Q: The target is a thioredoxin from Clostridia, with this sequence: MSVNAVEKIKFQTEVLESTKPVVVDFWAPWCGYCRRLAPAVERLEAEIGSKVTVLKADIDELPEIAQQYEIDTIPTLILFKDGKEADRVVNPPSQDAVEEWLKTNQVL
The starting design is an 86-residue minibinder: DKEVERIGRKRFNEVLEELKKEVGPEDFEIESIDLLEAGIQNDGDVLVLLHRALYKARGENVIALLHVFKYEDGSLLFLVRVIRFQ

Structure prediction before any mutation:
Amino acid sequence: MSVNAVEKIKFQTEVLESTKPVVVDFWAPWCGYCRRLAPAVERLEAEIGSKVTVLKADIDELPEIAQQYEIDTIPTLILFKDGKEADRVVNPPSQDAVEEWLKTNQVL
Amino acid sequence: DKEVERIGRKRFNEVLEELKKEVGPEDFEIESIDLLEAGIQNDGDVLVLLHRALYKARGENVIALLHVFKYEDGSLLFLVRVIRFQ
Repeated sequence: MSVNAVEKIKFQTEVLESTKPVVVDFWAPWCGYCRRLAPAVERLEAEIGSKVTVLKADIDELPEIAQQYEIDTIPTLILFKDGKEADRVVNPPSQDAVEEWLKTNQVL
Repeated sequence: DKEVERIGRKRFNEVLEELKKEVGPEDFEIESIDLLEAGIQNDGDVLVLLHRALYKARGENVIALLHVFKYEDGSLLFLVRVIRFQ
């Protein structure tokens, strides 16, 4: 099961209007580590998708959103609760780091 | 659209020179520069050009992006992003 890509129009409905916590993985195809982290994000979505929506946002396709959230390093994962940024992790080193980050934010 | 490309390229060269000064010339190494033409759909026909440069800054991979939006009234919008990655 792959993590759903977010289009510009769908960011409003799937992230900002979501009633579930949403993790957005800001990434790009030219980012080698983003591509290496992707399988871990896919496994995470498969494990927790009933509790937390996991999406990915290609910064080349969503430049205005990437600017709005000041994405200066990729990968960056942002946790949204009730349509608002609750926390972020920049360049997480592993799936375990992402999971621990989510536990710290009490969404796991 | 050659005029938009010329204006965008000039602006992007200015952005790169500013980045080079900020990083320091000895630590700034361009690896590639690209121009992509993309139509991002909006109400009204908006031409979108993407200037993109991959470079090393003090050993780190960085990409500079300039999106150029041209609206039907002829106005231009520039969005600049500088993003580090591994």
What is the site like?

A: It spans the target's Trp30 and Cys31, an acidic stretch including Asp60 and Glu64, and a loop from Glu70 to Ile74. All structures and binding outcomes here are computed predictions, not measurements.

Q: Does I83L+F85V make a better or a worse binder?

A: A worse one, by prediction. Binder Ile83 sits on strand 4 and Phe85 in the following loop. Neither design is placed reliably on the target, so contacts cannot explain the drop. The start remains the incumbent.

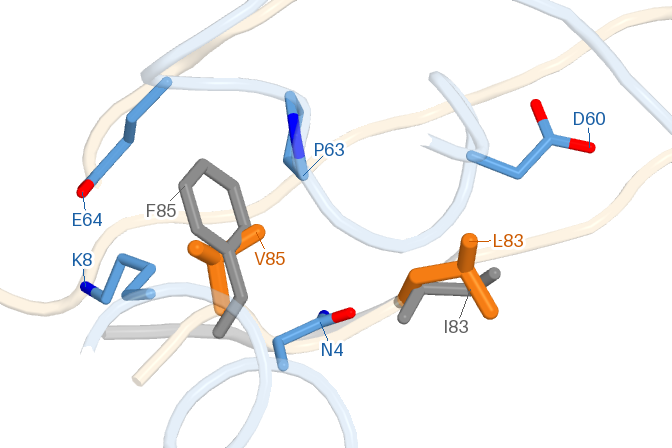
I83L+F85V near target Asp60, Pro63 and Glu64, with the old binder overlaid on the new pose, old side chains gray, new ones orange and target residues blue. The close-ups each come from a single predicted structure, whose polar contacts are dashed; some don't hold up in repeat predictions, and the text doesn't count them.

Q: Characterise the outcome of F69Y+R84Q.

A: Impaired binding is predicted. The binder gains a hydroxyl on strand 3 and loses a positive charge on strand 4. Its placement stays uncertain, leaving the cause unclear, and both mutations are dropped.

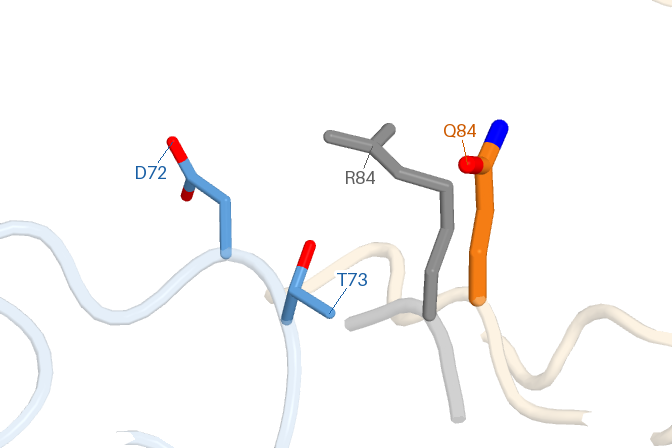
R84Q beside target Asp72 and Thr73.

Q: With L77R, is binding tightened or loosened?

A: Tightened, in the prediction. The binder now takes a definite pose, with Arg77 on strand 4 forming a salt bridge to target Glu64. Replacing a greasy leucine beside an acidic patch may matter as much as the bridge itself. This becomes the incumbent.

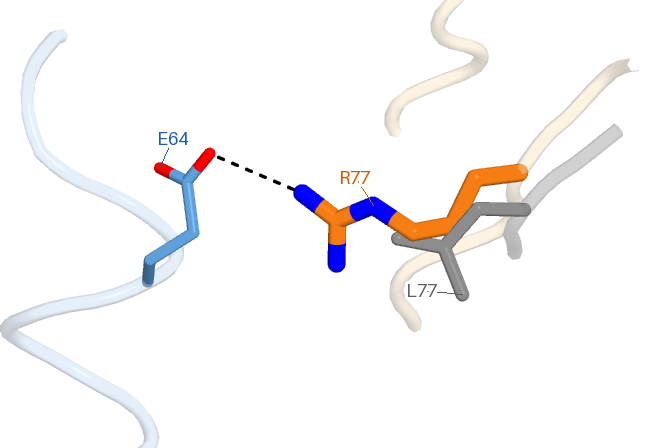
L77R beside target Glu64.

Q: What's the effect of I63L+H67P?

A: Negative, and predicted to be strongly so. On binder strand 3, Ile63 rests against target Trp30, while His67 touches target Pro63 and hydrogen-bonds to the Asp60 backbone. The variant has no dependable pose and is discarded. Proline cannot supply that bond and may distort the strand, though neither mutation is isolated.

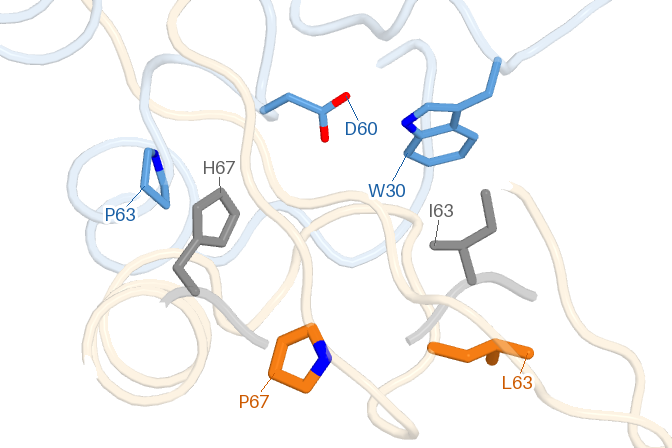
I63L+H67P overlaid on the earlier pose, with target Trp30, Asp60 and Pro63.

Q: Does L79Q strengthen the binder's hold?

A: No, predicted binding gets far weaker. Binder Leu79, on strand 4, lies against target Pro63, Glu64 and Gln67; with glutamine, no clear pose emerges. The carbon-rich parts of that helix probably suit a nonpolar partner, and leucine stays.

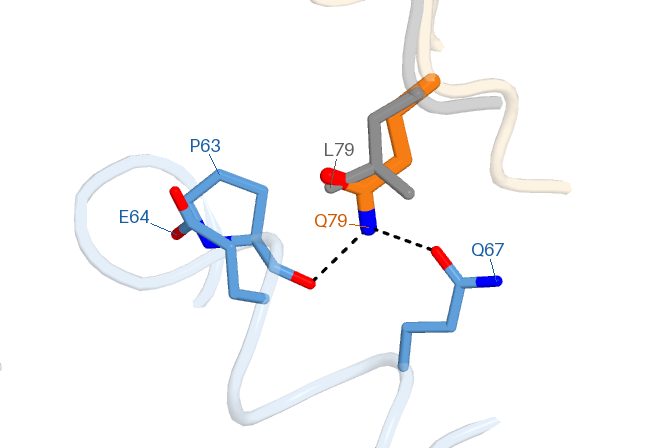
L79Q beside target Pro63, Glu64 and Gln67.

Q: Evaluate E37A+D43P against the incumbent.

A: It is expected to outperform the incumbent, and replaces it. Binder position 37, on strand 1, makes no lasting contact either way, while loop position 43 loses a glancing touch with target Met1. Elsewhere, binder Arg52 trades contact with target Trp30 for a salt bridge to Asp60. Shedding negative charge plausibly suits this acidic site.

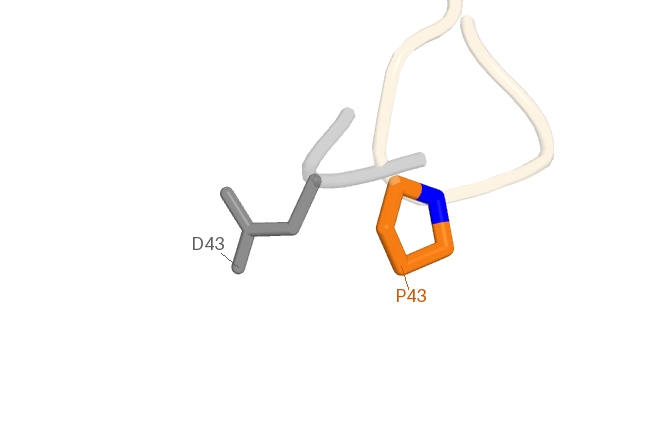
D43P, with the old binder overlaid on the new pose and no target residue close enough to draw.

Q: Is the binder better or worse with R52P?

A: Far worse, as modelled. The salt bridge from binder strand 2 to target Asp60 goes, and placement becomes unreliable. Lost charge pairing or a strand disrupted by proline could each be responsible. Arg52 stays.

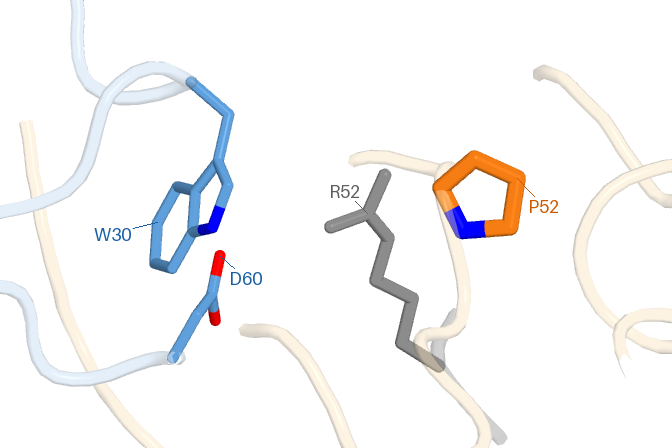
R52P overlaid on the earlier pose, with target Trp30 and Asp60.

Q: How would you characterise L79F+F85S?

A: Greatly impaired binding is predicted, so neither is kept. Binder Leu79 normally meets the target helix at Pro63, and binder Phe85 covers target Trp30 and Cys31. The variant finds no convincing pose. Phenylalanine may crowd the helix, or serine may leave the hydrophobic patch uncovered.

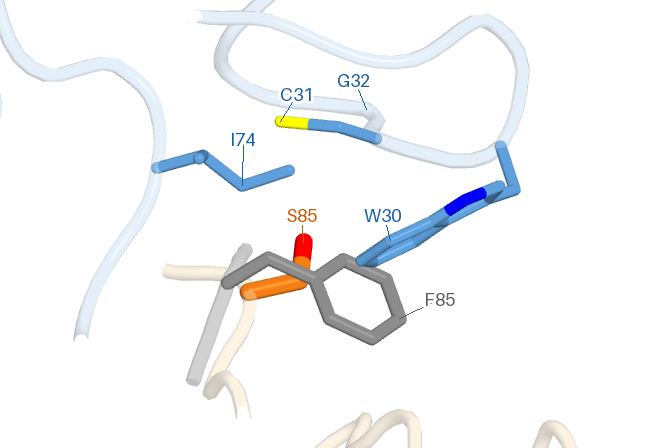
F85S beside target Trp30, Cys31, Gly32 and Ile74.

Q: Does G39P+I63A tighten or loosen binding?

A: It tightens predicted binding greatly, giving a new incumbent. In a binder loop, Gly39 only grazes target Ser2 and Asn4, whereas Pro39 rests on target Glu61. Binder Ala63 retains contact with target Trp30, now joined by binder Arg52 and Leu54, and binder His67 adds packing against target Asp60. Proline may stiffen the loop and alanine may let the sheet settle closer, but their shares are unknown.

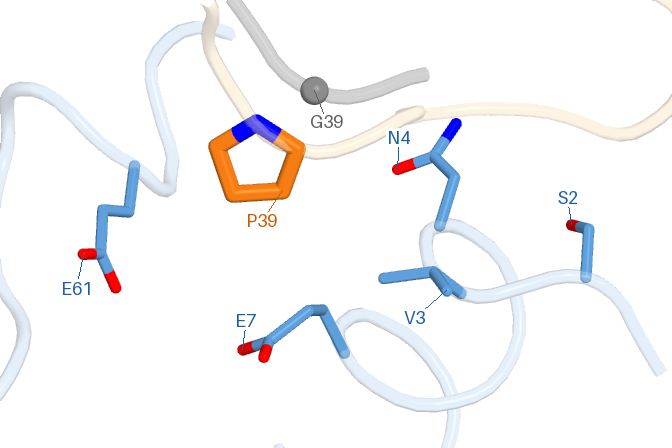
G39P near target Ser2, Asn4 and Glu61.

Q: What does Q41S+Q86L do?

A: Neutral is the prediction, so the incumbent stands. Binder loop residue 41 exchanges target Glu61 and Pro63 for Lys8. At the binder's tail, Leu86 loses the backbone bond to target Gly32, keeps that to Tyr33, and leans on Tyr33 and Asn91. Gains and losses may cancel.

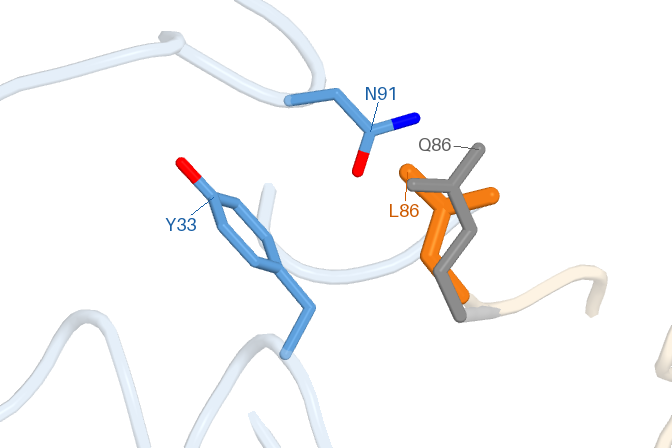
Q86L beside target Tyr33 and Asn91.

Q: Does I40V+I83H strengthen the hold?

A: No, computed binding stays roughly level, and neither is retained. Binder loop position 40 still lacks a stable contact. Binder His83 keeps target Ile59 but gives up packing against Trp30 and Asp72 through Ile74, instead touching Ile71 and hydrogen-bonding to the Ile71 and Asp72 backbones. Those polar bonds may offset the lost packing.

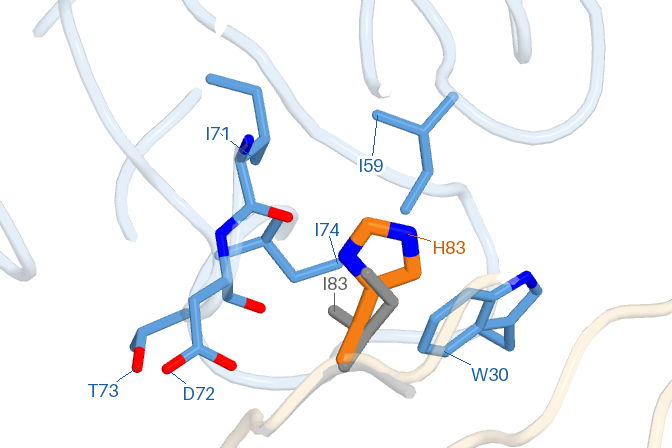
I83H among target Trp30, Ile59 and Ile71 through Ile74.

Q: How does F85I+Q86A compare with the incumbent?

A: It is predicted to underperform, and is set aside. Binder Ile85 still meets target Trp30 and Cys31 but misses Ile74. Binder Ala86 touches target Asn91, and its backbone bonding shifts from Gly32 and Tyr33 to Ile74. An aromatic ring may fill this patch better, though the tail's shift could also contribute.

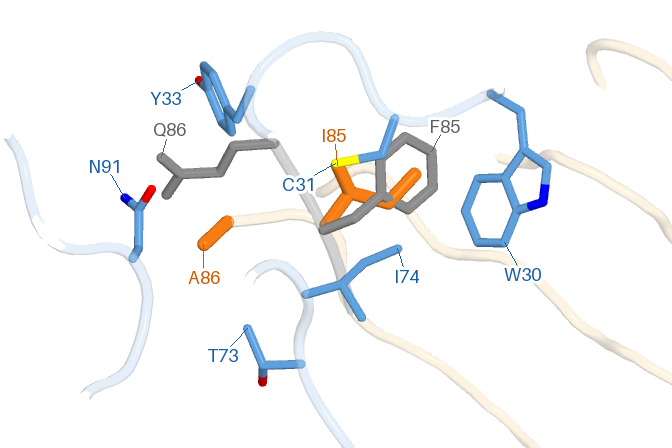
F85I+Q86A near target Trp30, Cys31, Ile74 and Asn91, with the old binder overlaid on the new pose.

Q: Would L50A+R52M give a better or a worse binder?

A: A worse one, the predictions say. Both binder strand 2 positions lose target Asp60, although Met52 still touches the target's Trp30. Binder Pro39 and Gln41 also release target Glu61, while binder Leu47 picks up target Asn4 and Pro63. Losing the packing and salt bridge at Asp60 is a likely cost. The incumbent stays.

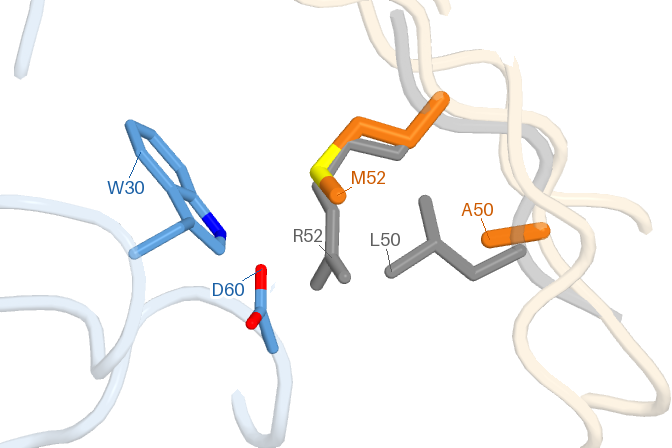
L50A+R52M beside target Trp30 and Asp60.

Q: Characterise the outcome of I83T.

A: Essentially unchanged binding, as computed, so Ile83 stays. Threonine holds target Ile59, Thr73 and Ile74 while losing Trp30 and Asp72, and binder Leu65 now reaches target Ile59. Branched like isoleucine, threonine probably preserves enough of the fit.

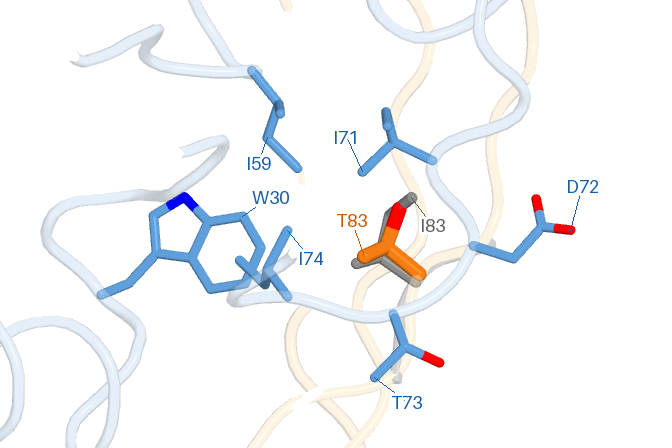
I83T among target Trp30, Ile59, Thr73 and Ile74.

Q: With F85Y, is binding tighter or looser?

A: Seemingly neither, in the model. Tyrosine covers target Trp30, Cys31 and Ile74 as phenylalanine does, suggesting that the ring is what counts. Elsewhere, binder Asp45 gains target Met1, while binder Pro39 and Gln41 let go of target Glu61. Phe85 is retained.

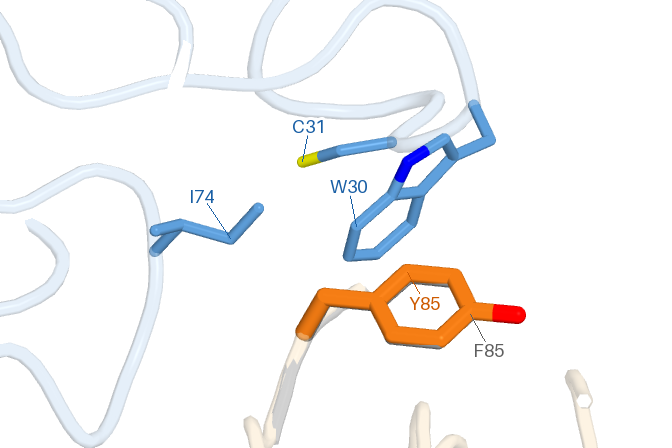
F85Y beside target Trp30, Cys31 and Ile74.

Q: What's the effect of I40Q?

A: Neutral, by prediction. Unlike isoleucine, binder Gln40 touches target Ser2 and makes backbone hydrogen bonds with Ser2, Asn4 and Ala5. These contacts near the target's chain end apparently add little, and the mutation is not adopted.

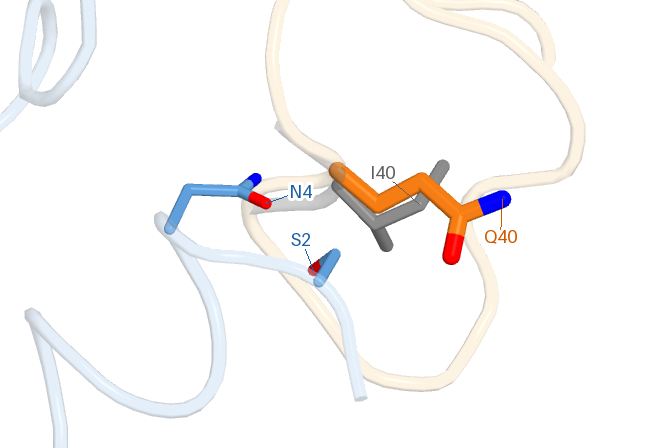
I40Q beside target Ser2 and Asn4.

Q: Does I40Q+R77A strengthen binding?

A: No, predicted binding stays about the same, and the incumbent holds. Binder Gln40 has no persistent contact this round, and binder Ala77 and Asn42 lose their links to target Glu64. The salt bridge thus looks dispensable here, so the earlier gain from L77R may owe something to removing leucine.

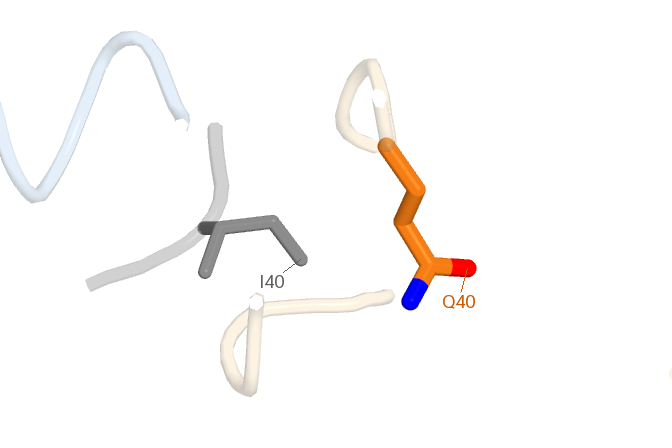
I40Q, with the old binder overlaid on the new pose and no target residue near enough to show.

Q: Evaluate R84K against the incumbent.

A: It is expected to match the incumbent, which stays. Binder Lys84 keeps the backbone-to-backbone bonds with target Asp72 and Ile74 and adds contact with Thr73. Main-chain pairing probably explains why either side chain serves.

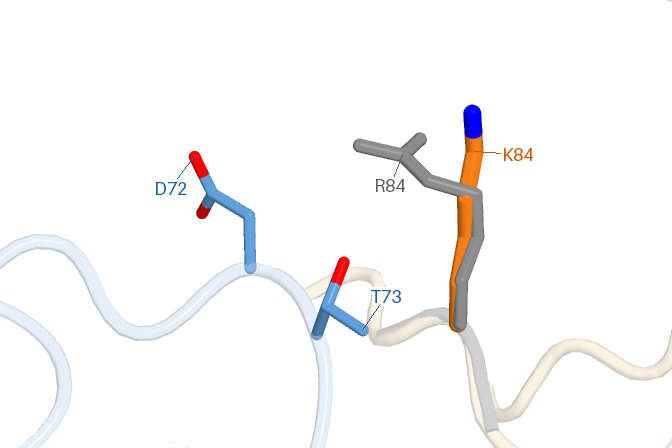
R84K beside target Asp72 and Thr73.

Q: Which design is best overall?

A: The one carrying E37A+G39P+D43P+I63A+L77R, predicted to bind far better than the start, with a confidently modelled interface: DKEVERIGRKRFNEVLEELKKEVGPEDFEIESIDLLAAPIQNPGDVLVLLHRALYKARGENVAALLHVFKYEDGSLRFLVRVIRFQ

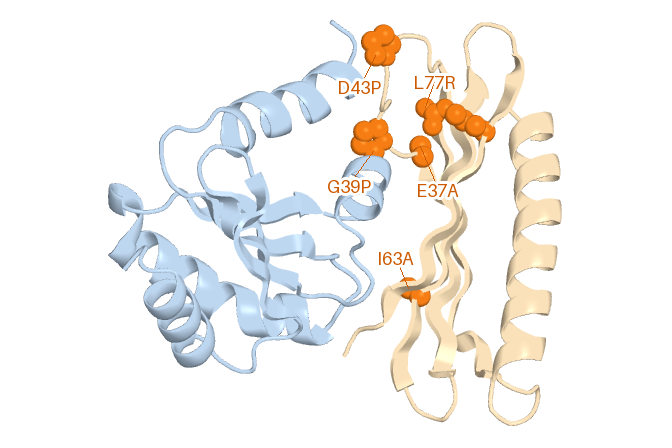
The final complex, with the target pale blue, the binder pale orange and side chains that differ from the start as orange spheres.

Q: What does this target want from a binder?

A: The predictions favor a sheet that covers target Trp30, using binder Leu54, Leu65, a small Ala63 and an aromatic ring at 85. They favor binder Leu79 against the target helix, and binder Leu50, His67 and positively charged Arg52 around target Asp60. Along the target's Ile71 to Ile74 loop, binder Arg81 supplies a salt bridge, position 84 pairs through its backbone, and 83 accepts isoleucine or threonine.

Prolines at binder loop positions 39 and 43 appear in favored designs, though, like Ala63, only through paired mutations. Binder positions 40 and 41 look tolerant, and 77 appears to take arginine or alanine. The predictions argue against prolines in the contacting strands, polar or bulkier replacements for Leu79, losing the ring at 85, and stripping the contacts around target Asp60.